# Nanobody design review: a Fundidesulfovibrio VOC domain-containing protein

The target is a VOC domain-containing protein from Fundidesulfovibrio.

Target sequence: MSAVSLTPNLMVENVHRAAAFWCGLLGFTFRMGVDSARGFHQALDPGADLVYAQFVSGSCEVMVQRRDSLGGELPLLAGRPTGGAFTLYLQVDDLEALHARLKDAVTTVKGPETAFYGMREWYVTDPDGTVVCLAQPAGA

Starting nanobody: DVQLQASGGGSVQAGGSLRLSCVASQNLDDFLSEGWYRQVPGSQRERVALIYGGNIKYAGSVEGRFTISRDNAKNSIYLQMNNLKPEDSAVYYCRAIYVKSYWGQGTQVTVSS

Modelled complex:
């Protein structure tokens, strides 16, 4: 058996705030969400009490799920801090343009700088503490 | 579409205080960030205070004198400005980031010597 796809499901405190990061800042598209009454949403409705959402950009997908929903399904996770002990490595097509647009709107953890392996890298956090590395080959 | 209504500006003498208010048309907890910016004519807007993921940051020139806060029940963002200086004179804009960046209409602060 081989893997077909891999999609992170990030625990978040607020799905709308996560959508502001992934869609508003990073240009992902809201694909669908689920509200607290198990209603399905094909568009981001500011009035909806969303507990889950899917964001897509090309072949990239990220899911987010609110703590009460994810912790209800998986009690092991209910008390853990959001953000985790991992990074998401997101290769983008124009890091310089993205940095110029976003540098005043997000918290920088590190960079932008060129790693010894030839990648231009900028580490930011989302509002739930998830660390995202926005990356591009140097000289691209 | 998010609407932001800024108010609370005015004229004060140096050393005085003002409190700016910004009322949002949407729950503040849904925003990625909220902040106050200021602009003098002919200059770019500069960030004065930012709330991002519950963390607060201030411009060095206002740290210790200005305080940003929120009242979620009133969908309101505040900037308490103490010990005002003539160089603090500017139009102050609130900003909220959701699916895009939204700006209030601005409120003028004038600090005289």
């Amino acid at each position: 058996m081989s893997a077909v796809s891999l999609t992170p499901n990030l625990m978040v405190e607020n799905v709308h705030r996560a959508a502001a990061f992934w869609c508003g800042l990073l240009g992902f598209t809201f694909r669908m969400g689920v509200d607290s009454a198990r209603g399905f949403h094909q568009a981001l409705d500011p009035g909806a009490d969303l507990v889950y959402a899917q964001f897509v950009s090309g072949s990239c997908e990220v899911m987010v799920q609110r703590r009460d929903s994810l912790g209800g399904e998986l009690p092991l996770l209910a008390g853990r801090p959001t953000g985790g002990a991992f990074t998401l490595y997101l290769q983008v097509d124009d890091l310089e343009a993205l940095h110029a647009r976003l540098k005043d709107a997000v918290t920088t953890v590190k960079g932008p700088e060129t790693a010894f392996y030839g990648m231009r890298e900028w580490y930011v956090t989302d509002p739930d503490g998830t660390v995202v590395c926005l990356a591009q080959p140097a000289g691209a | 579409d998010v609407q932001l209504q800024a108010s609370g500006g005015g004229s004060v003498q140096a050393g005085g205080s003002l409190r700016l208010s910004c009322v949002a048309s949407q729950n503040l907890d849904d925003f990625l960030s909220e902040g106050w910016y200021r602009q003098v004519p002919g200059s770019q807007r500069e960030r004065v205070a930012l709330i991002y993921g519950g963390n607060i940051k201030y411009a060095g020139s206002v740290e210790g004198r200005f305080t940003i806060s929120r009242d979620n029940a009133k969908n309101s963002i505040y900037l308490q400005m103490n010990n005002l200086k003539p160089e603090d004179s500017a139009v102050y804009y609130c900003r909220a980031i959701y699916v895009k960046s939204y700006w209030g209409q601005g409120t003028q602060v004038t600090v005289s010597s």

All structures and binding effects here are computed estimates that only experiments could confirm.

## I97R

The mutation under evaluation is I97R, and the mutant is predicted to bind more loosely than the starting design, which remains the reference until a mutant improves on it. In CDR3, I97 rests against target A105, whereas arginine lies against target L25. Binder Y52 and Y98 gain packing with target P127 and P46, respectively, apparently without compensating.

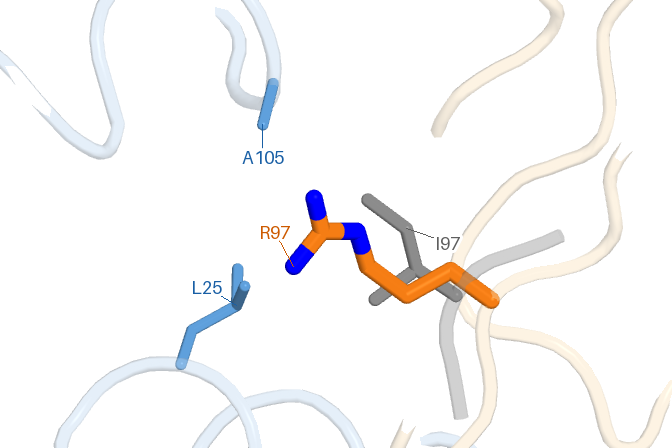
I97R, with the old side chain gray, the new one orange and target L25 and A105 blue. Dashes in these pictures mark polar contacts in a single prediction; the text follows the consensus of the predictions, so the two can differ.

## Y98F

The predicted effect of Y98F on binding is strongly unfavorable. This CDR3 tyrosine packs against target H16 and hydrogen-bonds to it, while the mutant has no reliably modelled binding position. Phenylalanine lacks only the hydroxyl, which suggests that the hydrogen bond matters.

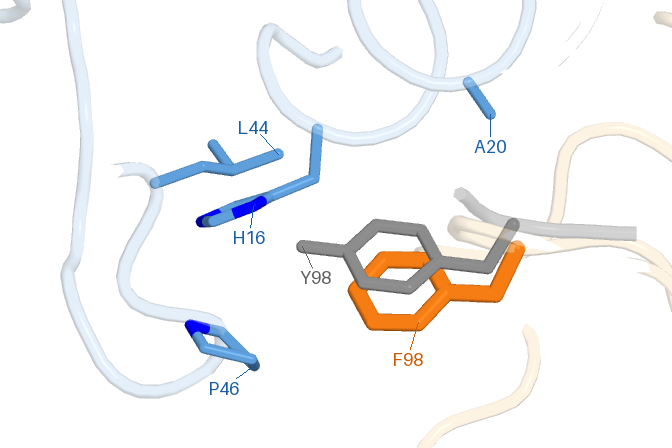
Y98F beside target H16, A20, L44 and P46.

## D29H and Y52F

When D29H and Y52F are introduced, the modelled complex is weaker. In CDR1, the backbone hydrogen bond of residue 29 moves from target N14 to R17. In CDR2, ring 52 loses its hydrogen bond to the target T125 backbone and trades packing against T107 and T125 for F21 and P127. Framework Y37 and R47 gain bonds to the target backbone, but the pair still loses, and neither mutation can be blamed individually.

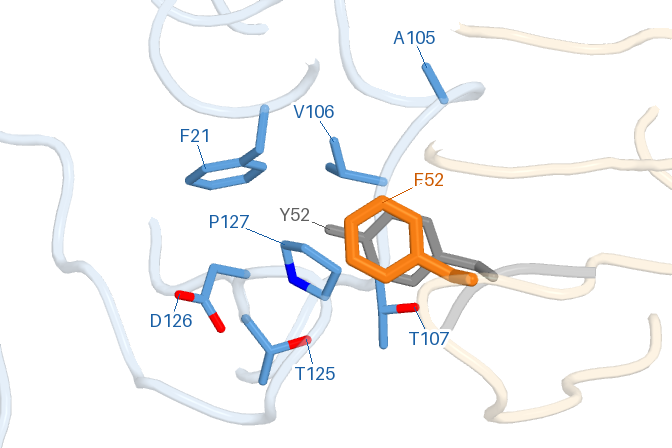
Y52F among target F21, V106, T107, T125, D126 and P127.

## Y98H and V99I

If the binder takes on Y98H and V99I, its engagement is expected to be impaired. Histidine only grazes target H16, without tyrosine's hydrogen bond. Next door, isoleucine packs against target L44, which valine merely brushes, and framework Y37 bonds to the target D104 backbone. The loss at 98 plausibly outweighs these gains, though the mutations are not separated.

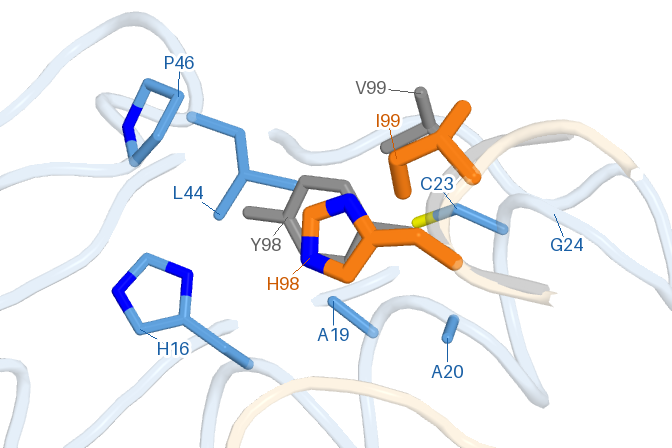
Y98H and V99I near target H16, A20, G24 and L44.

## K57E

K57E yields a much looser predicted binder than the reference. This CDR2 lysine has no lasting contact with the target, yet the mutant cannot be placed with confidence. Charge reversal may matter, but the contacts do not explain the result.

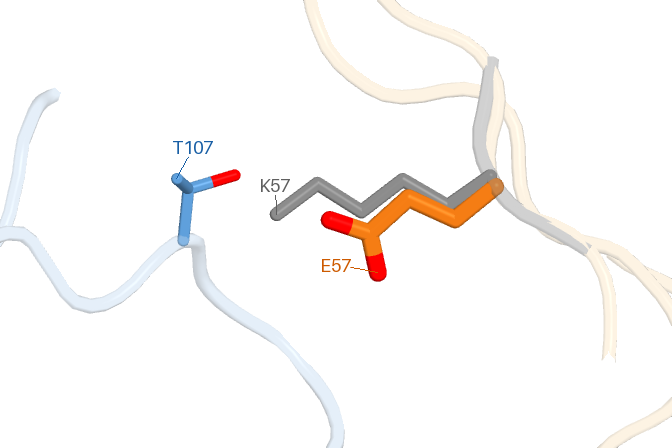
K57E laid onto the reference pose, near target T107.

## Y98I

The computed effect of Y98I is highly unfavorable. Isoleucine removes both the ring and the hydroxyl facing target H16, and no dependable binding geometry emerges. Hydrophobic bulk alone seems insufficient here.

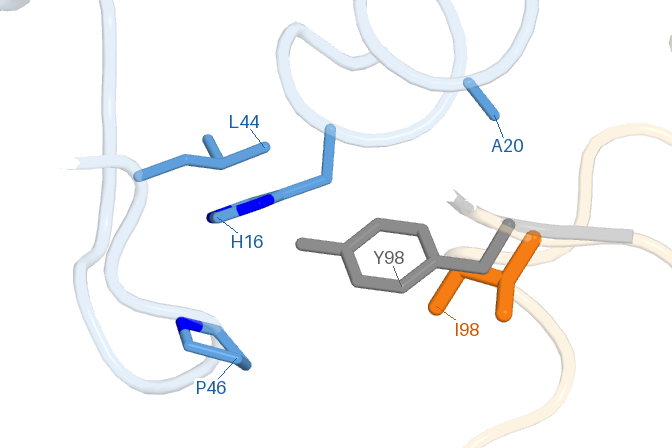
Y98I with target H16, A20, L44 and P46.

## R95S

When R95S is introduced, the predicted complex is weaker. Neither side chain contacts the target consistently, but binder I97 shifts from target A105 to L25. R95 may therefore help position CDR3.

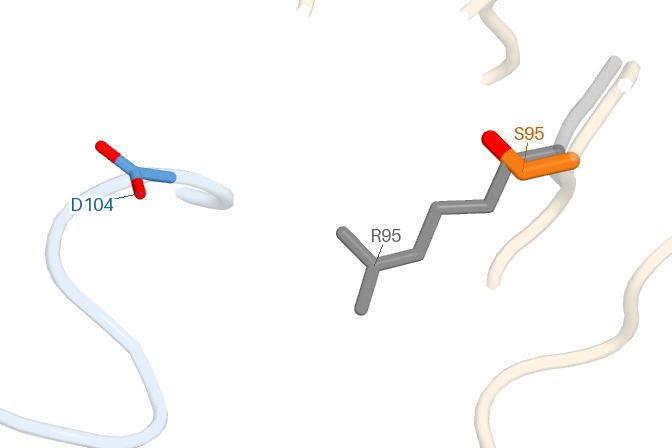
R95S near target D104.

## Y98L

With Y98L, engagement is expected to be severely impaired. Tyrosine's contacts with target H16 give way to an uncertain binding mode. Leucine, like phenylalanine and isoleucine, cannot form a side-chain hydrogen bond, supporting a role for the hydroxyl.

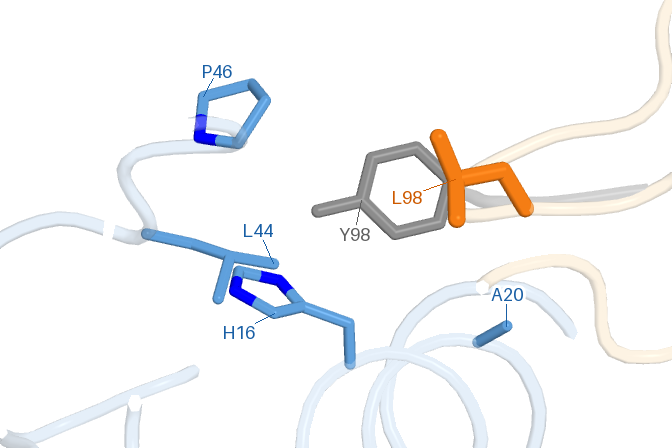
Y98L alongside target H16, A20, L44 and P46.

## L32F

The L32F mutant is predicted to bind far more loosely than the reference. In CDR1, L32 nestles among target A20, F21, L25 and P127, while the mutant finds no convincing fit. This hydrophobic patch probably cannot accommodate the larger, rigid ring.

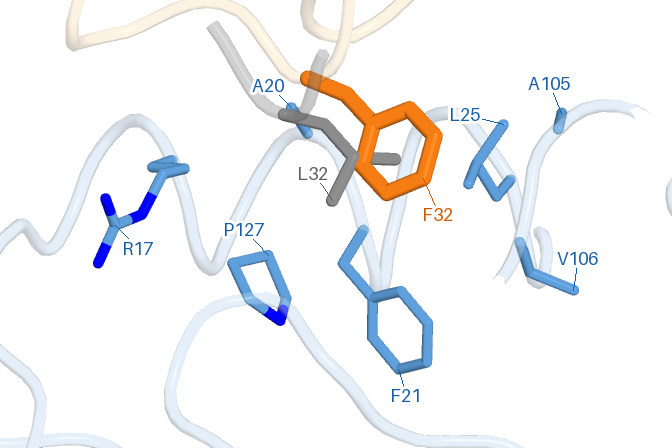
L32F among target A20, F21, L25 and P127.

## D29G and F31H

Together, D29G and F31H have a strongly unfavorable predicted effect. In the reference, the D29 backbone bonds to target N14 and F31 skims target R17. The mutant's placement is unresolved. Glycine might loosen CDR1, or histidine might remove hydrophobic support, but the pair cannot distinguish these explanations.

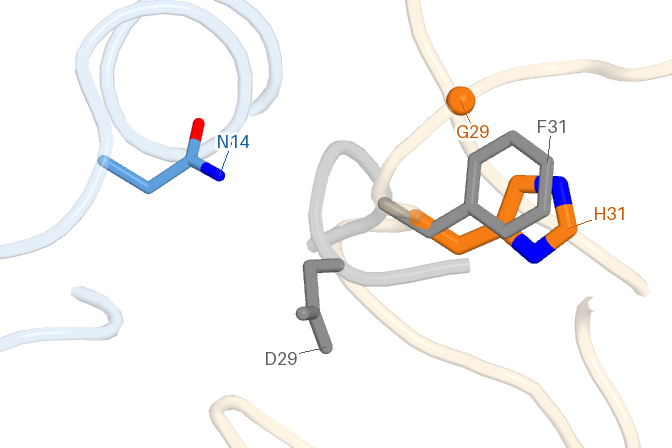
D29G and F31H near target N14.

## S33V

When S33V is introduced, the modelled complex is much weaker. This CDR1 serine lightly touches target A105, and the mutant has no trustworthy pose. A branched, nonpolar side chain may crowd the site or disturb the loop, though so faint a contact explains little.

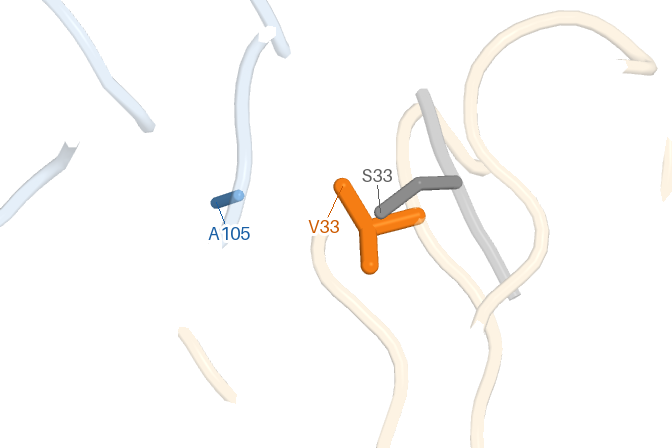
S33V beside target A105.

## D30W and Y98L

If the binder takes on D30W and Y98L, predicted engagement falls sharply. In CDR1, D30 hydrogen-bonds to target N14 and, like Y98, rests against target H16. The mutant's contacts cannot be assigned reliably. Y98L alone also causes a large drop, so this says little about tryptophan.

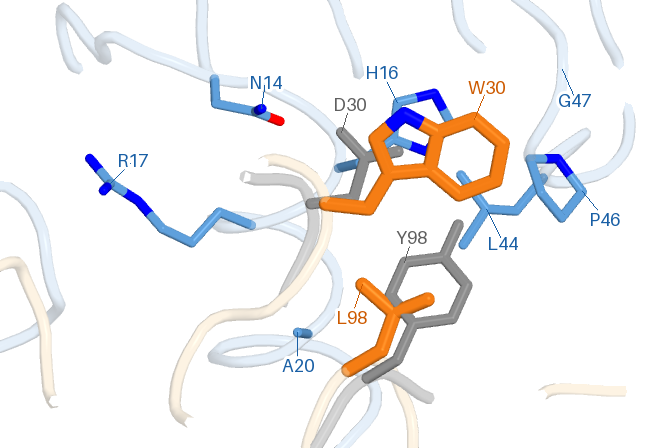
D30W and Y98L laid onto the reference pose, near target N14, H16, R17 and P46.

## D30L

The D30L mutant is predicted to bind about as tightly as the reference. Leucine gives up the hydrogen bond to target N14 but keeps H16 packing and adds P46. Elsewhere, the binder F31 backbone bonds to target R17, binder Y98 reaches target L44, and framework R70 approaches the like-charged target R17. Gains and costs may cancel, and the starting design stays the reference.

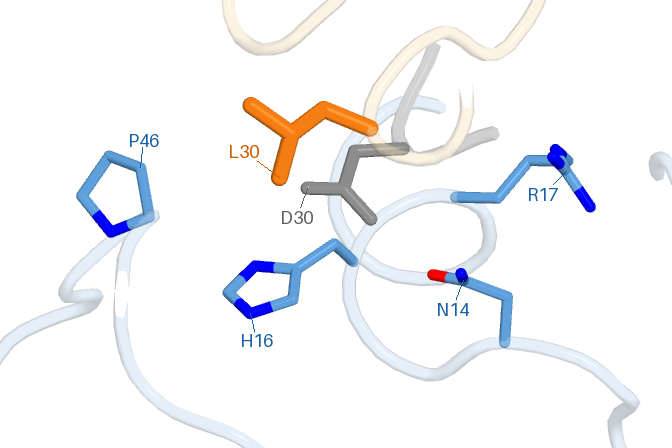
D30L with target N14, H16, R17 and P46.

## I97G

The computed effect of I97G is very unfavorable. Glycine removes the side chain that meets target A105, and no credible binding arrangement remains. Both lost packing and a more flexible CDR3 could contribute.

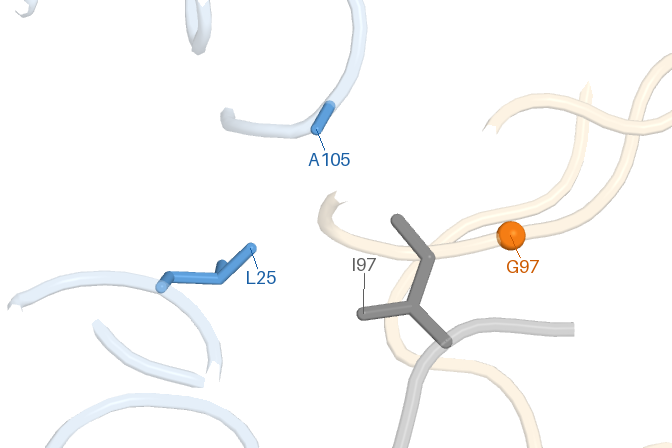
I97G near target L25 and A105.

## S33Y and V99S

When S33Y and V99S are introduced, the predicted complex is far weaker. The original residues make only glancing contacts, S33 with target A105 and V99 with target G24 and L44, and the mutant cannot be positioned reliably. Crowding at 33 would fit S33V, but lost hydrophobicity at 99 may also count.

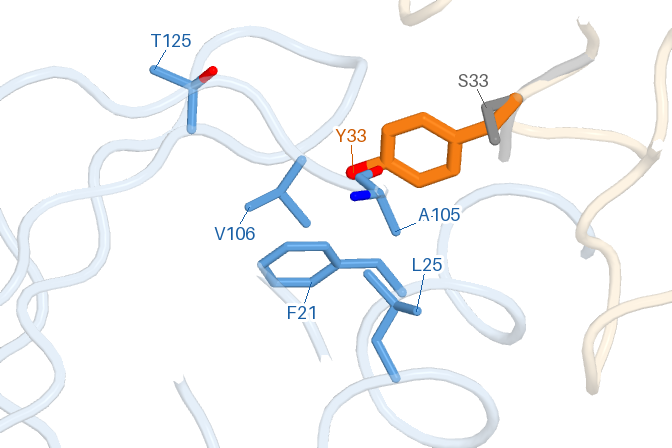
S33Y laid onto the reference pose, near target F21, L25, A105, V106 and T125.

## I97R and V99L

If the binder takes on I97R and V99L, its engagement is expected to be enhanced. Arginine again trades target A105 for L25, while leucine turns valine's light touch on target L44 into packing. Binder L32 loses its contact with target A20. Since I97R alone is unfavorable, V99L makes the difference in this background, plausibly through its longer reach. Whether leucine needs the arginine is untested. Both mutations enter the new reference.

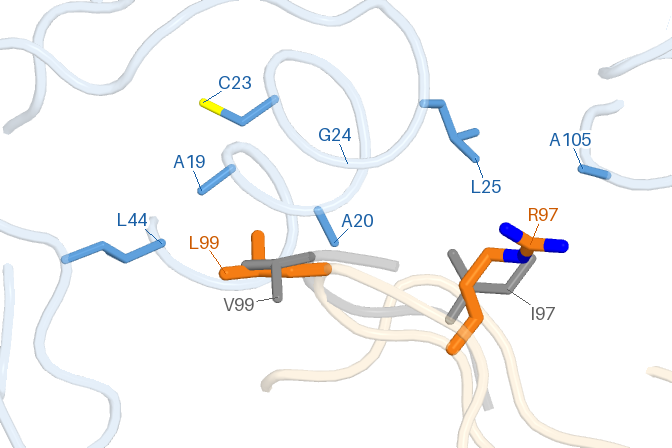
I97R and V99L near target G24, L25, L44 and A105.

## L28V

Adding L28V gives a tighter predicted binder than the reference, and the mutation is kept. Neither residue at this CDR1 position contacts the target steadily, so the contacts offer no explanation. Valine may favor a useful loop shape.

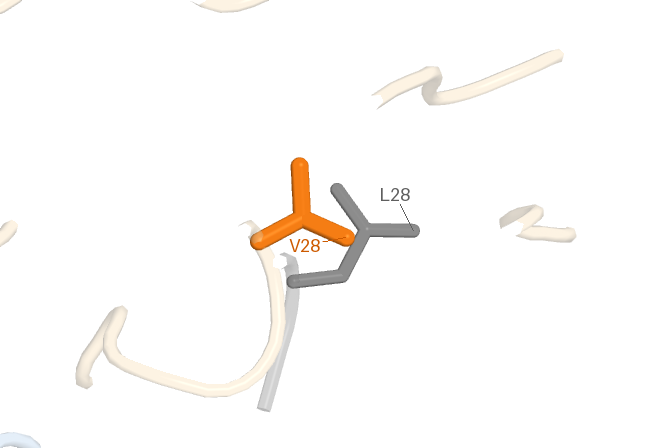
L28V, with no target residue close enough to draw.

## D30N

The predicted effect of D30N is favorable, and it joins the reference. Asparagine preserves aspartate's hydrogen bond to target N14, packing against H16 and backbone-to-backbone bond with R17. It adds a hydrogen bond to the target P46 backbone, probably because its amide can donate to a carbonyl, which charged aspartate cannot.

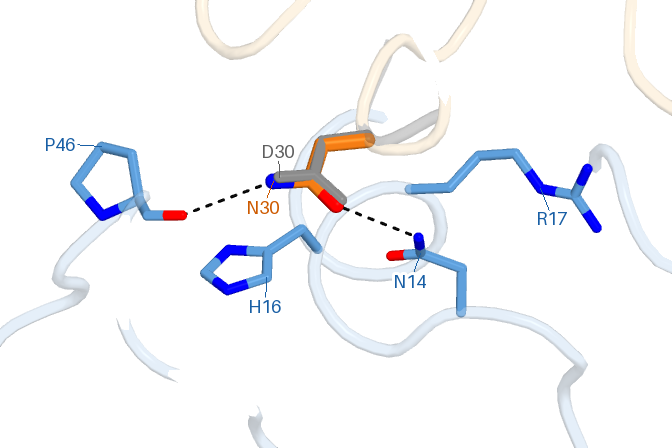
D30N beside target N14, H16, R17 and P46.

## L28V, D30N, I97R and V99L combined

The best design carries these four mutations. It is predicted to bind far better than the start, with a confidently modelled interface.

Final nanobody: DVQLQASGGGSVQAGGSLRLSCVASQNVDNFLSEGWYRQVPGSQRERVALIYGGNIKYAGSVEGRFTISRDNAKNSIYLQMNNLKPEDSAVYYCRARYLKSYWGQGTQVTVSS

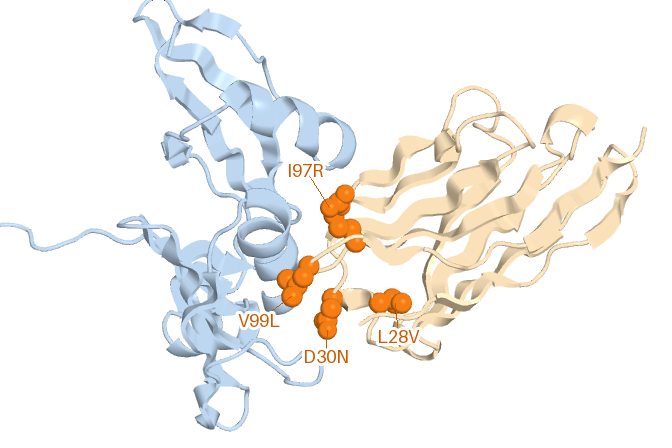
The final complex, with the target pale blue, the binder pale orange and the L28V, D30N, I97R and V99L side chains as orange spheres.

## What this target wants

In CDR1, the predictions favor leucine at 32 against target A20, F21, L25 and P127, and asparagine at 30 to link target N14 and P46. A negative charge at 30 appears dispensable. Binder D29 also bonds to target N14, while valine at 28 seems to help indirectly.

Binder Y52 covers target V106, T107, D126 and P127 and bonds to the T125 backbone, while framework R47 bonds to the target D104 backbone. Both look worth keeping, although neither is tested alone.

In CDR3, the predictions favor tyrosine at 98, with its ring and hydroxyl facing target H16, and leucine at 99 against target L44. R97 meets target L25 but is supported only alongside L99.

The predictions disfavor nonpolar replacements at binder position 98, phenylalanine at 32, glycine at 97 and probably added bulk at 33. They also argue against K57E and R95S, even though neither position makes a steady contact in the starting design.